Designing a minibinder against a Thermofilaceae creatininase

The binder covers a patch of creatininase from Thermofilaceae where short stretches of helix lie beside several loops. Exposed hydrophobic and aromatic side chains mingle there with arginines and acidic residues. Nothing here was measured: every structure and outcome comes from a predictive model.

Target sequence: MASRRLAELTYVEVGKLLSEGIDTVIFPIGTIEPHGPHLPLGTDNYIPELIAEKLAVKINALILPTLNYGVTNSLHGYPGSIRVRPESLENIVYDVLESIAFHGIRIALILNGHGGNTLALDNAARRAWLDHRLATLLIDWWTLARDRGLTKKYLGKEGGHAATDETALIELFRPNIVKKSQYSSDAIFTASAGVRAYPLPGTIINYSETEGEVVFSPEKAEEYLEALVEEIRQIYLKLRQTLSLVDIPSRKA

Starting binder, 65 residues: MTLRELLIAFFEELREEPNPFFYYDDEIDYVKRYLREGGDPDSVLDEIRENGITGEFREFEREHR

Backbone model:
């Protein structure tokens, strides 16, 4: 297979892969928003792309073009932020899912890079299942990583916005776009109950008092990524196994 | 009152008052639609936390008990 990226294949090549039984896509989705002074505005797009590259060969999937625009709220006032309304995001994602279902794809794995997207993506995923029998798996990678204890185990951190977890993954993706010389702890804002600020006084957001400074180039960053990919692979396999047991009539039938 | 119903009522109150964390009324309306259509209340609690309005929600919760 010359590429797993759909946009790099001709329609002849895609037709052959479908006829040979490929039935799964990975759909990376992020946004354009500030990520401290040290990470690019596209951070939320690059991390799902990195994960998708590692995952696609393991589950025999094609990778859809990344949807690079999403819902941006709290950081919208900083330079370069781009906001898509949640209804618009839901509708464009649903249209993509409908198209791939039309061509015989049976499973879509939505790799989400940005928490502001989650409700819109969940609605689109549910609609695609109910309307077209397209099985869907929505992964918020940072939540899954934290919930499975990976962020603490491999990075010694709780994670956050533009924190050590995202920084480590961007370093693996393309180290030259991490601007370490622009990093400043002055950009850190620790979220806490009872505190409001207008504007938000930081573009690195810590959700734990113990998170501390961004740690660059942590020794176990590759193991962190590999463990996260393996967790996602196991969830995918569970969904795939379950599909032979589910007989839910189409809502439109 | 279920958590889903309480959250819908909370976002109705946000819709009626100025809210610096939801710059657009369509975002508030979207959360309510999400919940009414069977969306996950825990995902909405996560959004409340990420937008820094947990305290407002807990006060609303206490007032509606």

At the start, the binder's second helix lays Y30 and Y34 across target L119 and N123, while its D26 and E27 pair with target R83. The preceding loop reaches target N73 and Y198. All mutations below are in the binder.

The first variant combines F22W, at a loop position with no consistent contact, and E47Q, in helix 3, which grazes target L119. Predicted affinity rises, making this the running best. Q47 rests against L119 and hydrogen bonds to the target's G115 backbone, while W22 only brushes target N73. An amide can donate a hydrogen bond where a carboxylate cannot, which may contribute.

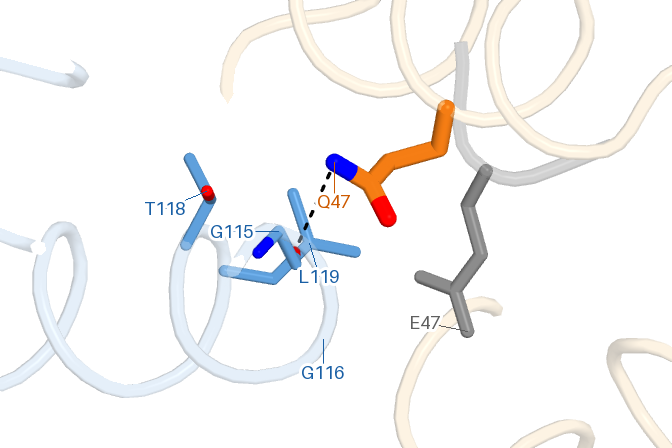
E47Q near target G115 and L119, with the old side chain gray, the new one orange and target residues blue. Dashes in these pictures mark polar contacts in a single prediction; the discussion ignores those that don't recur across predictions.

Next come F21M and G38F, both in loops. F21 touches target L200 and bonds through its backbone to N73; G38 skims target R126. The variant is far less likely to bind, by the model, and is dropped. It cannot be placed reliably, so either the lost ring or the lost glycine flexibility could be responsible.

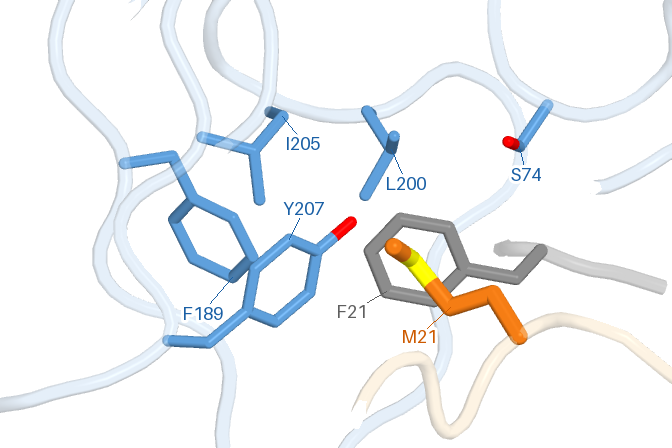
F21M with target F189, L200, I205 and Y207.

E37Q alters a helix 2 residue at the fringe of target N123 and R126, and Q47Y replaces the glutamine bonded to target G115. Predicted affinity falls, and the running best stands. Q37 remains peripheral, while Y47 gives up G115 and L119 for a faint contact with target N73. A rigid ring probably cannot reach that backbone as glutamine does.

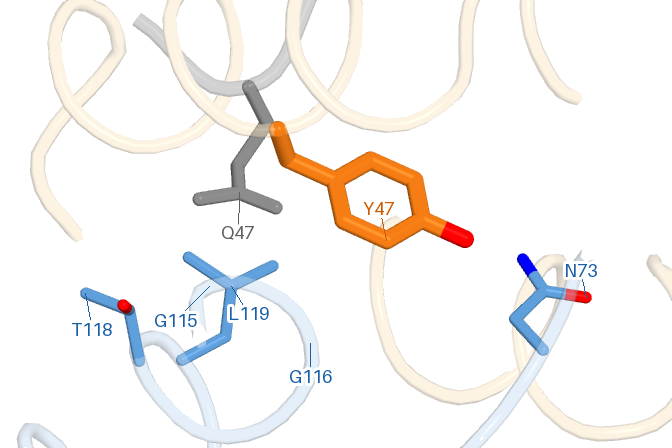
Q47Y with target N73, G115 and L119.

E27Y replaces a glutamate now lying against target V71, N73 and P86, and S43L a helix 3 serine that just reaches target L119. This is expected to be a stronger binder, and both mutations are kept. Y27 contacts N73, and L43 settles against target T118 and D122. The added buried surface plausibly outweighs a lost salt bridge between binder D26 and target R85.

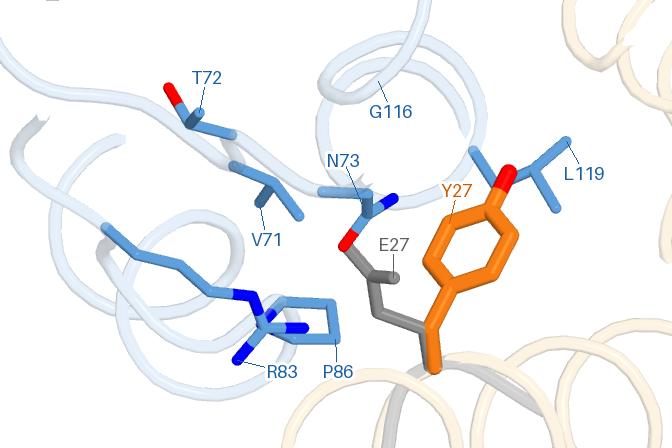
E27Y with target V71, N73, R83 and P86.

Y34R is then paired with E50L. Y34 covers target L119, D122 and N123 and hydrogen bonds to D122; E50, in helix 3, bonds to target W142 and Y207. Predicted affinity drops sharply, so neither is retained. R34 finds a salt bridge with target E90 but leaves L119 and D122, and L50 trades its bonds for contact with target T143. The new charge pair seems a poor substitute for the ring's coverage.

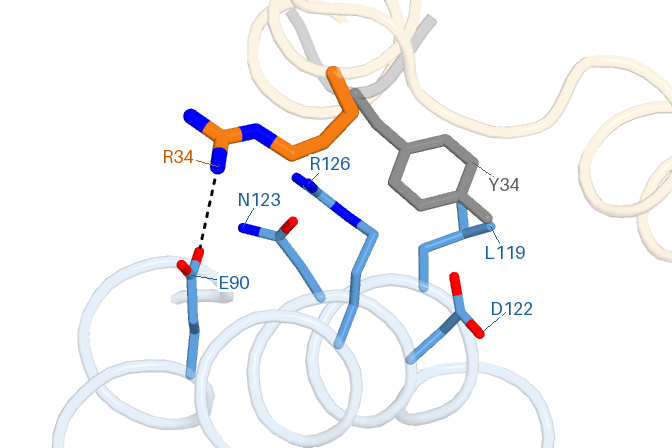
Y34R with target E90, L119, D122 and N123.

Another variant combines Y23R, Y24H, D26S and Y27D. All three tyrosines touch target N73, with Y23 also reaching H76 and Y24 reaching S74 and Y198; D26 pairs with target R83. Predicted affinity is lower, and the set is discarded. D27 takes over the R83 salt bridge, but R23 disengages, and H24 and S26 make only glancing contacts. Stripping so much aromatic surface is a likely cost.

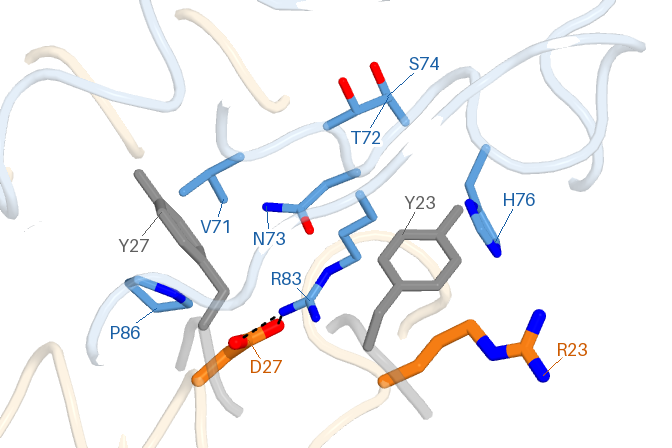
Y27D and Y23R with target N73, H76 and R83.

Y24R, Y30R, R33N and E56W follow together. Y24 lies on the target loops, and Y30 sits among target P86, E87, L119 and A120, bonding to E90 and N123. R33 skirts target E87 and E90, and E56, in helix 4, bonds to the target's G194 backbone. The model makes this variant much less likely to bind, and it is set aside. No dependable complex emerges. Losing the well-enclosed Y30 is a suspect, but four mutations share the blame.

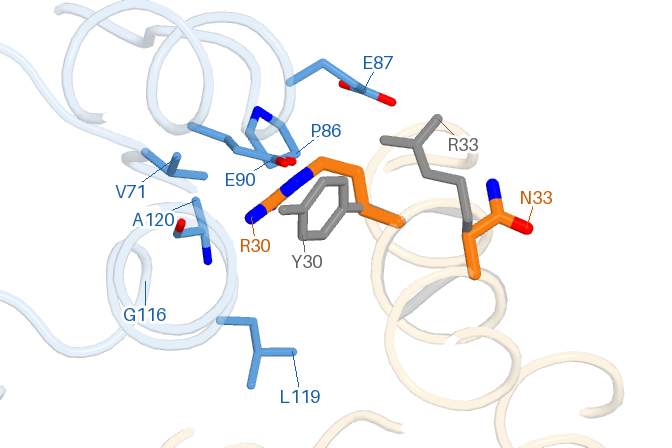
Y30R and R33N, laid onto the earlier design's pose, with target P86, E90 and L119.

Y23F removes the hydroxyl from a ring that touches target H76 and bonds to the N73 backbone, while G52M adds a side chain to a loop grazing target A191 and S192. Predicted affinity increases, giving a new running best. F23 has no lasting contact, but M52 nestles among target F189, A191, L200 and Y207. Filling this hydrophobic hollow is the likeliest source of the gain.

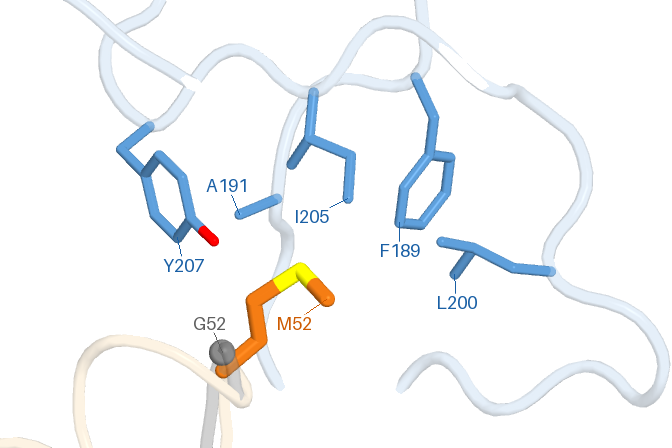
G52M with target F189, A191, L200, I205 and Y207.

E37D shortens the acid near target R126, and R58E reverses a helix 4 charge that has no regular partner. Predicted affinity is essentially unchanged, so the running best stays. Both residues remain at or beyond the edge of the interface.

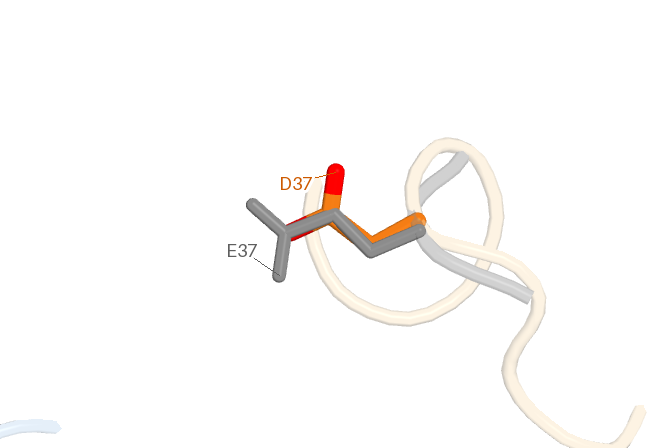
E37D, with no target residue close enough to draw.

F21Y adds a hydroxyl to the ring now against target R196, and Y27L replaces the ring now on target V71 and P86. This is expected to be a much weaker binder and is not kept. The binder shifts, neither new residue holds a contact, and its V31 leaves target L119. Shape may matter here as much as hydrophobicity.

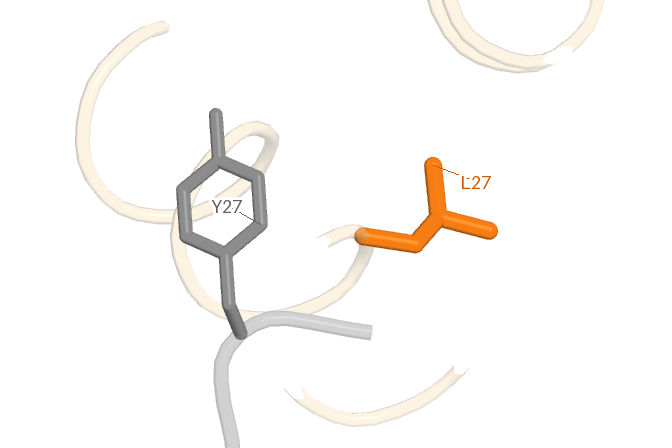
Y27L, with the old binder laid onto the new pose and no target residue close enough to draw.

Y27Q and Y30V change neighboring turns of helix 2, where the tyrosines span target V71, P86, L119 and A120. Predicted affinity falls steeply, and the running best is unchanged. The model finds no trustworthy placement. Valine can neither fill Y30's space nor bond to target E90 and N123, though its effect is not separated from that of Y27Q.

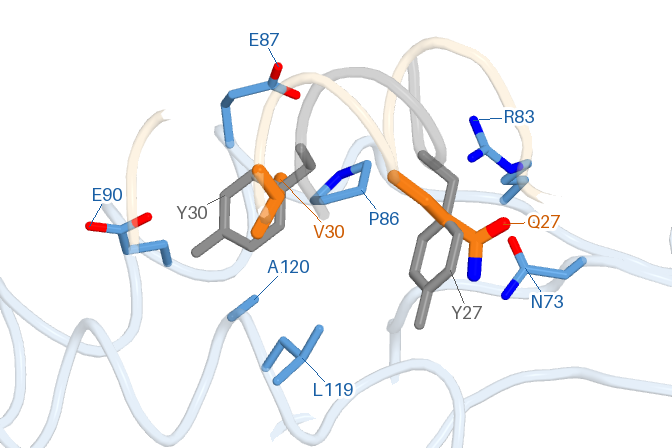
Y30V and Y27Q with target P86, E90, L119 and A120.

N19E, V31A, L43A and Q47R arrive together. N19 touches target Y198, V31 and Q47 flank target L119, and L43 lies on target T118 and D122. Predicted affinity decreases, and these too are dropped. R47 preserves the bond to target G115, but E19 loses its contact and the alanines scarcely reach L119. Thinner packing around that leucine is a reasonable explanation.

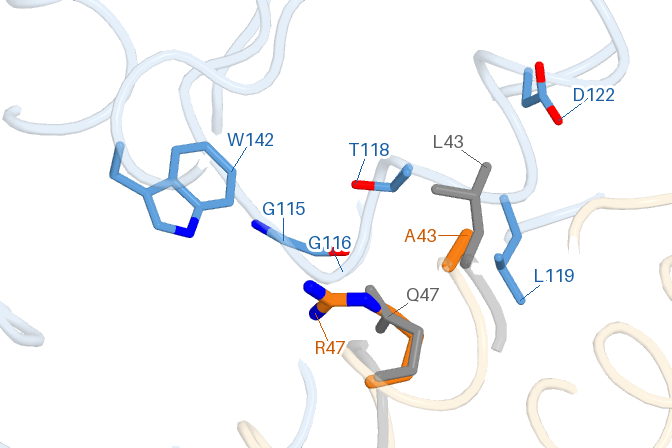
Q47R and L43A with target G115, T118, L119 and D122.

K32I, G55D, E56I and R58E are mostly in helix 4. Of the old residues, only E56 engages the target, through a salt bridge with R196. Predicted affinity is higher, and all four are carried forward. D55 now pairs with R196, touches target A193 and bonds to the G194 backbone, while I56 leans against R196. I32 and E58 have no steady partner. The arginine probably benefits from having both an acid for its tip and a hydrophobic neighbor for its stem.

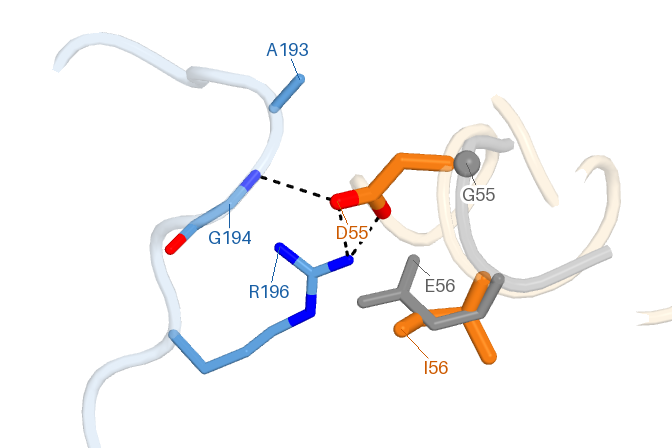
G55D and E56I with target A193, G194 and R196.

F21H, at the ring against target R196 and Y198, is combined with Y34R, at the ring over target L119, D122 and N123. The variant is far less likely to bind, by the model, and is rejected. H21 only brushes Y198, R34 keeps just N123, and binder Y30 loses its bond to N123. Both large losses involving Y34R uncover L119 and D122 at this position, although each includes another mutation.

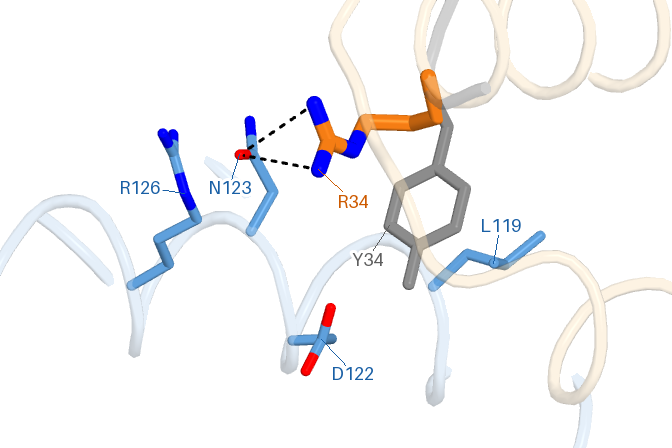
Y34R with target L119, D122, N123 and R126.

W22F shrinks the ring now lying on target S74, Y198 and L200, and E50S shortens the residue bonded to target W142 and Y207. Predicted affinity holds about level, and the running best is retained. F22 keeps the same partners, and S50 keeps the backbone bond to Y207. The lost W142 bond appears dispensable, so it is unlikely to explain the earlier drop with E50L.

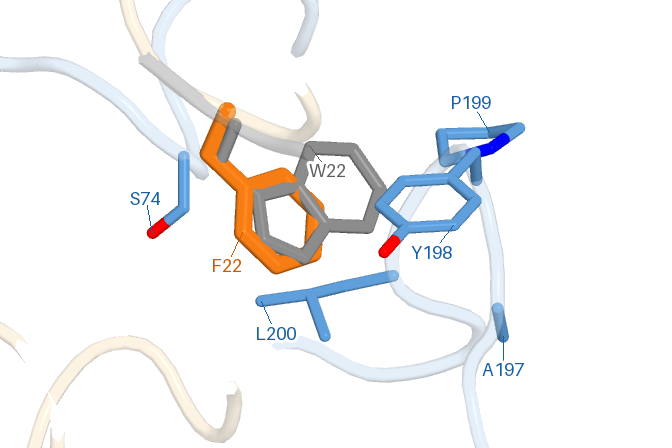
W22F with target S74, Y198 and L200.

The best design overall carries F22W, Y23F, E27Y, K32I, S43L, E47Q, G52M, G55D, E56I and R58E. It is expected to be a much stronger binder than the start, and its interface is modelled with confidence.

Final sequence: MTLRELLIAFFEELREEPNPFWFYDDYIDYVIRYLREGGDPDLVLDQIRENMITDIFEEFEREHR

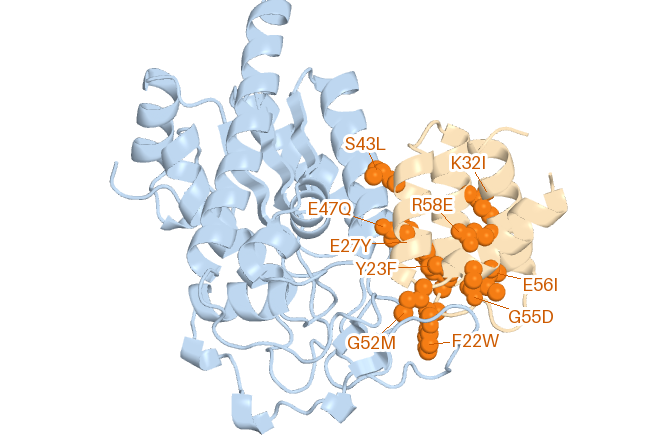
The final complex, with the target pale blue, the binder pale orange and side chains that differ from the start as orange spheres.

The predictions favor surrounding target L119 with binder Y30 and Y34, whose hydroxyls bond to target E90, N123 and D122, backed by aliphatic residues at 31, 43 and 44. Binder position 47 suits a flexible donor such as glutamine for the target's G115 backbone. Along the target loops, they favor phenylalanine at binder 21, an aromatic ring at 22, tyrosines at 24 and 27, and methionine at 52 for the hollow by target F189 and L200. Acids at binder 26 and 55 meet target R83, R85 and R196, with isoleucine at 56 alongside R196.

What the predictions discourage is replacing the rings at binder 21, 27, 30 and 34, trimming the side chains around target L119, or placing tyrosine at binder 47. Because the mutations always came in groups, these preferences are inferences from recurring outcomes and modelled contacts.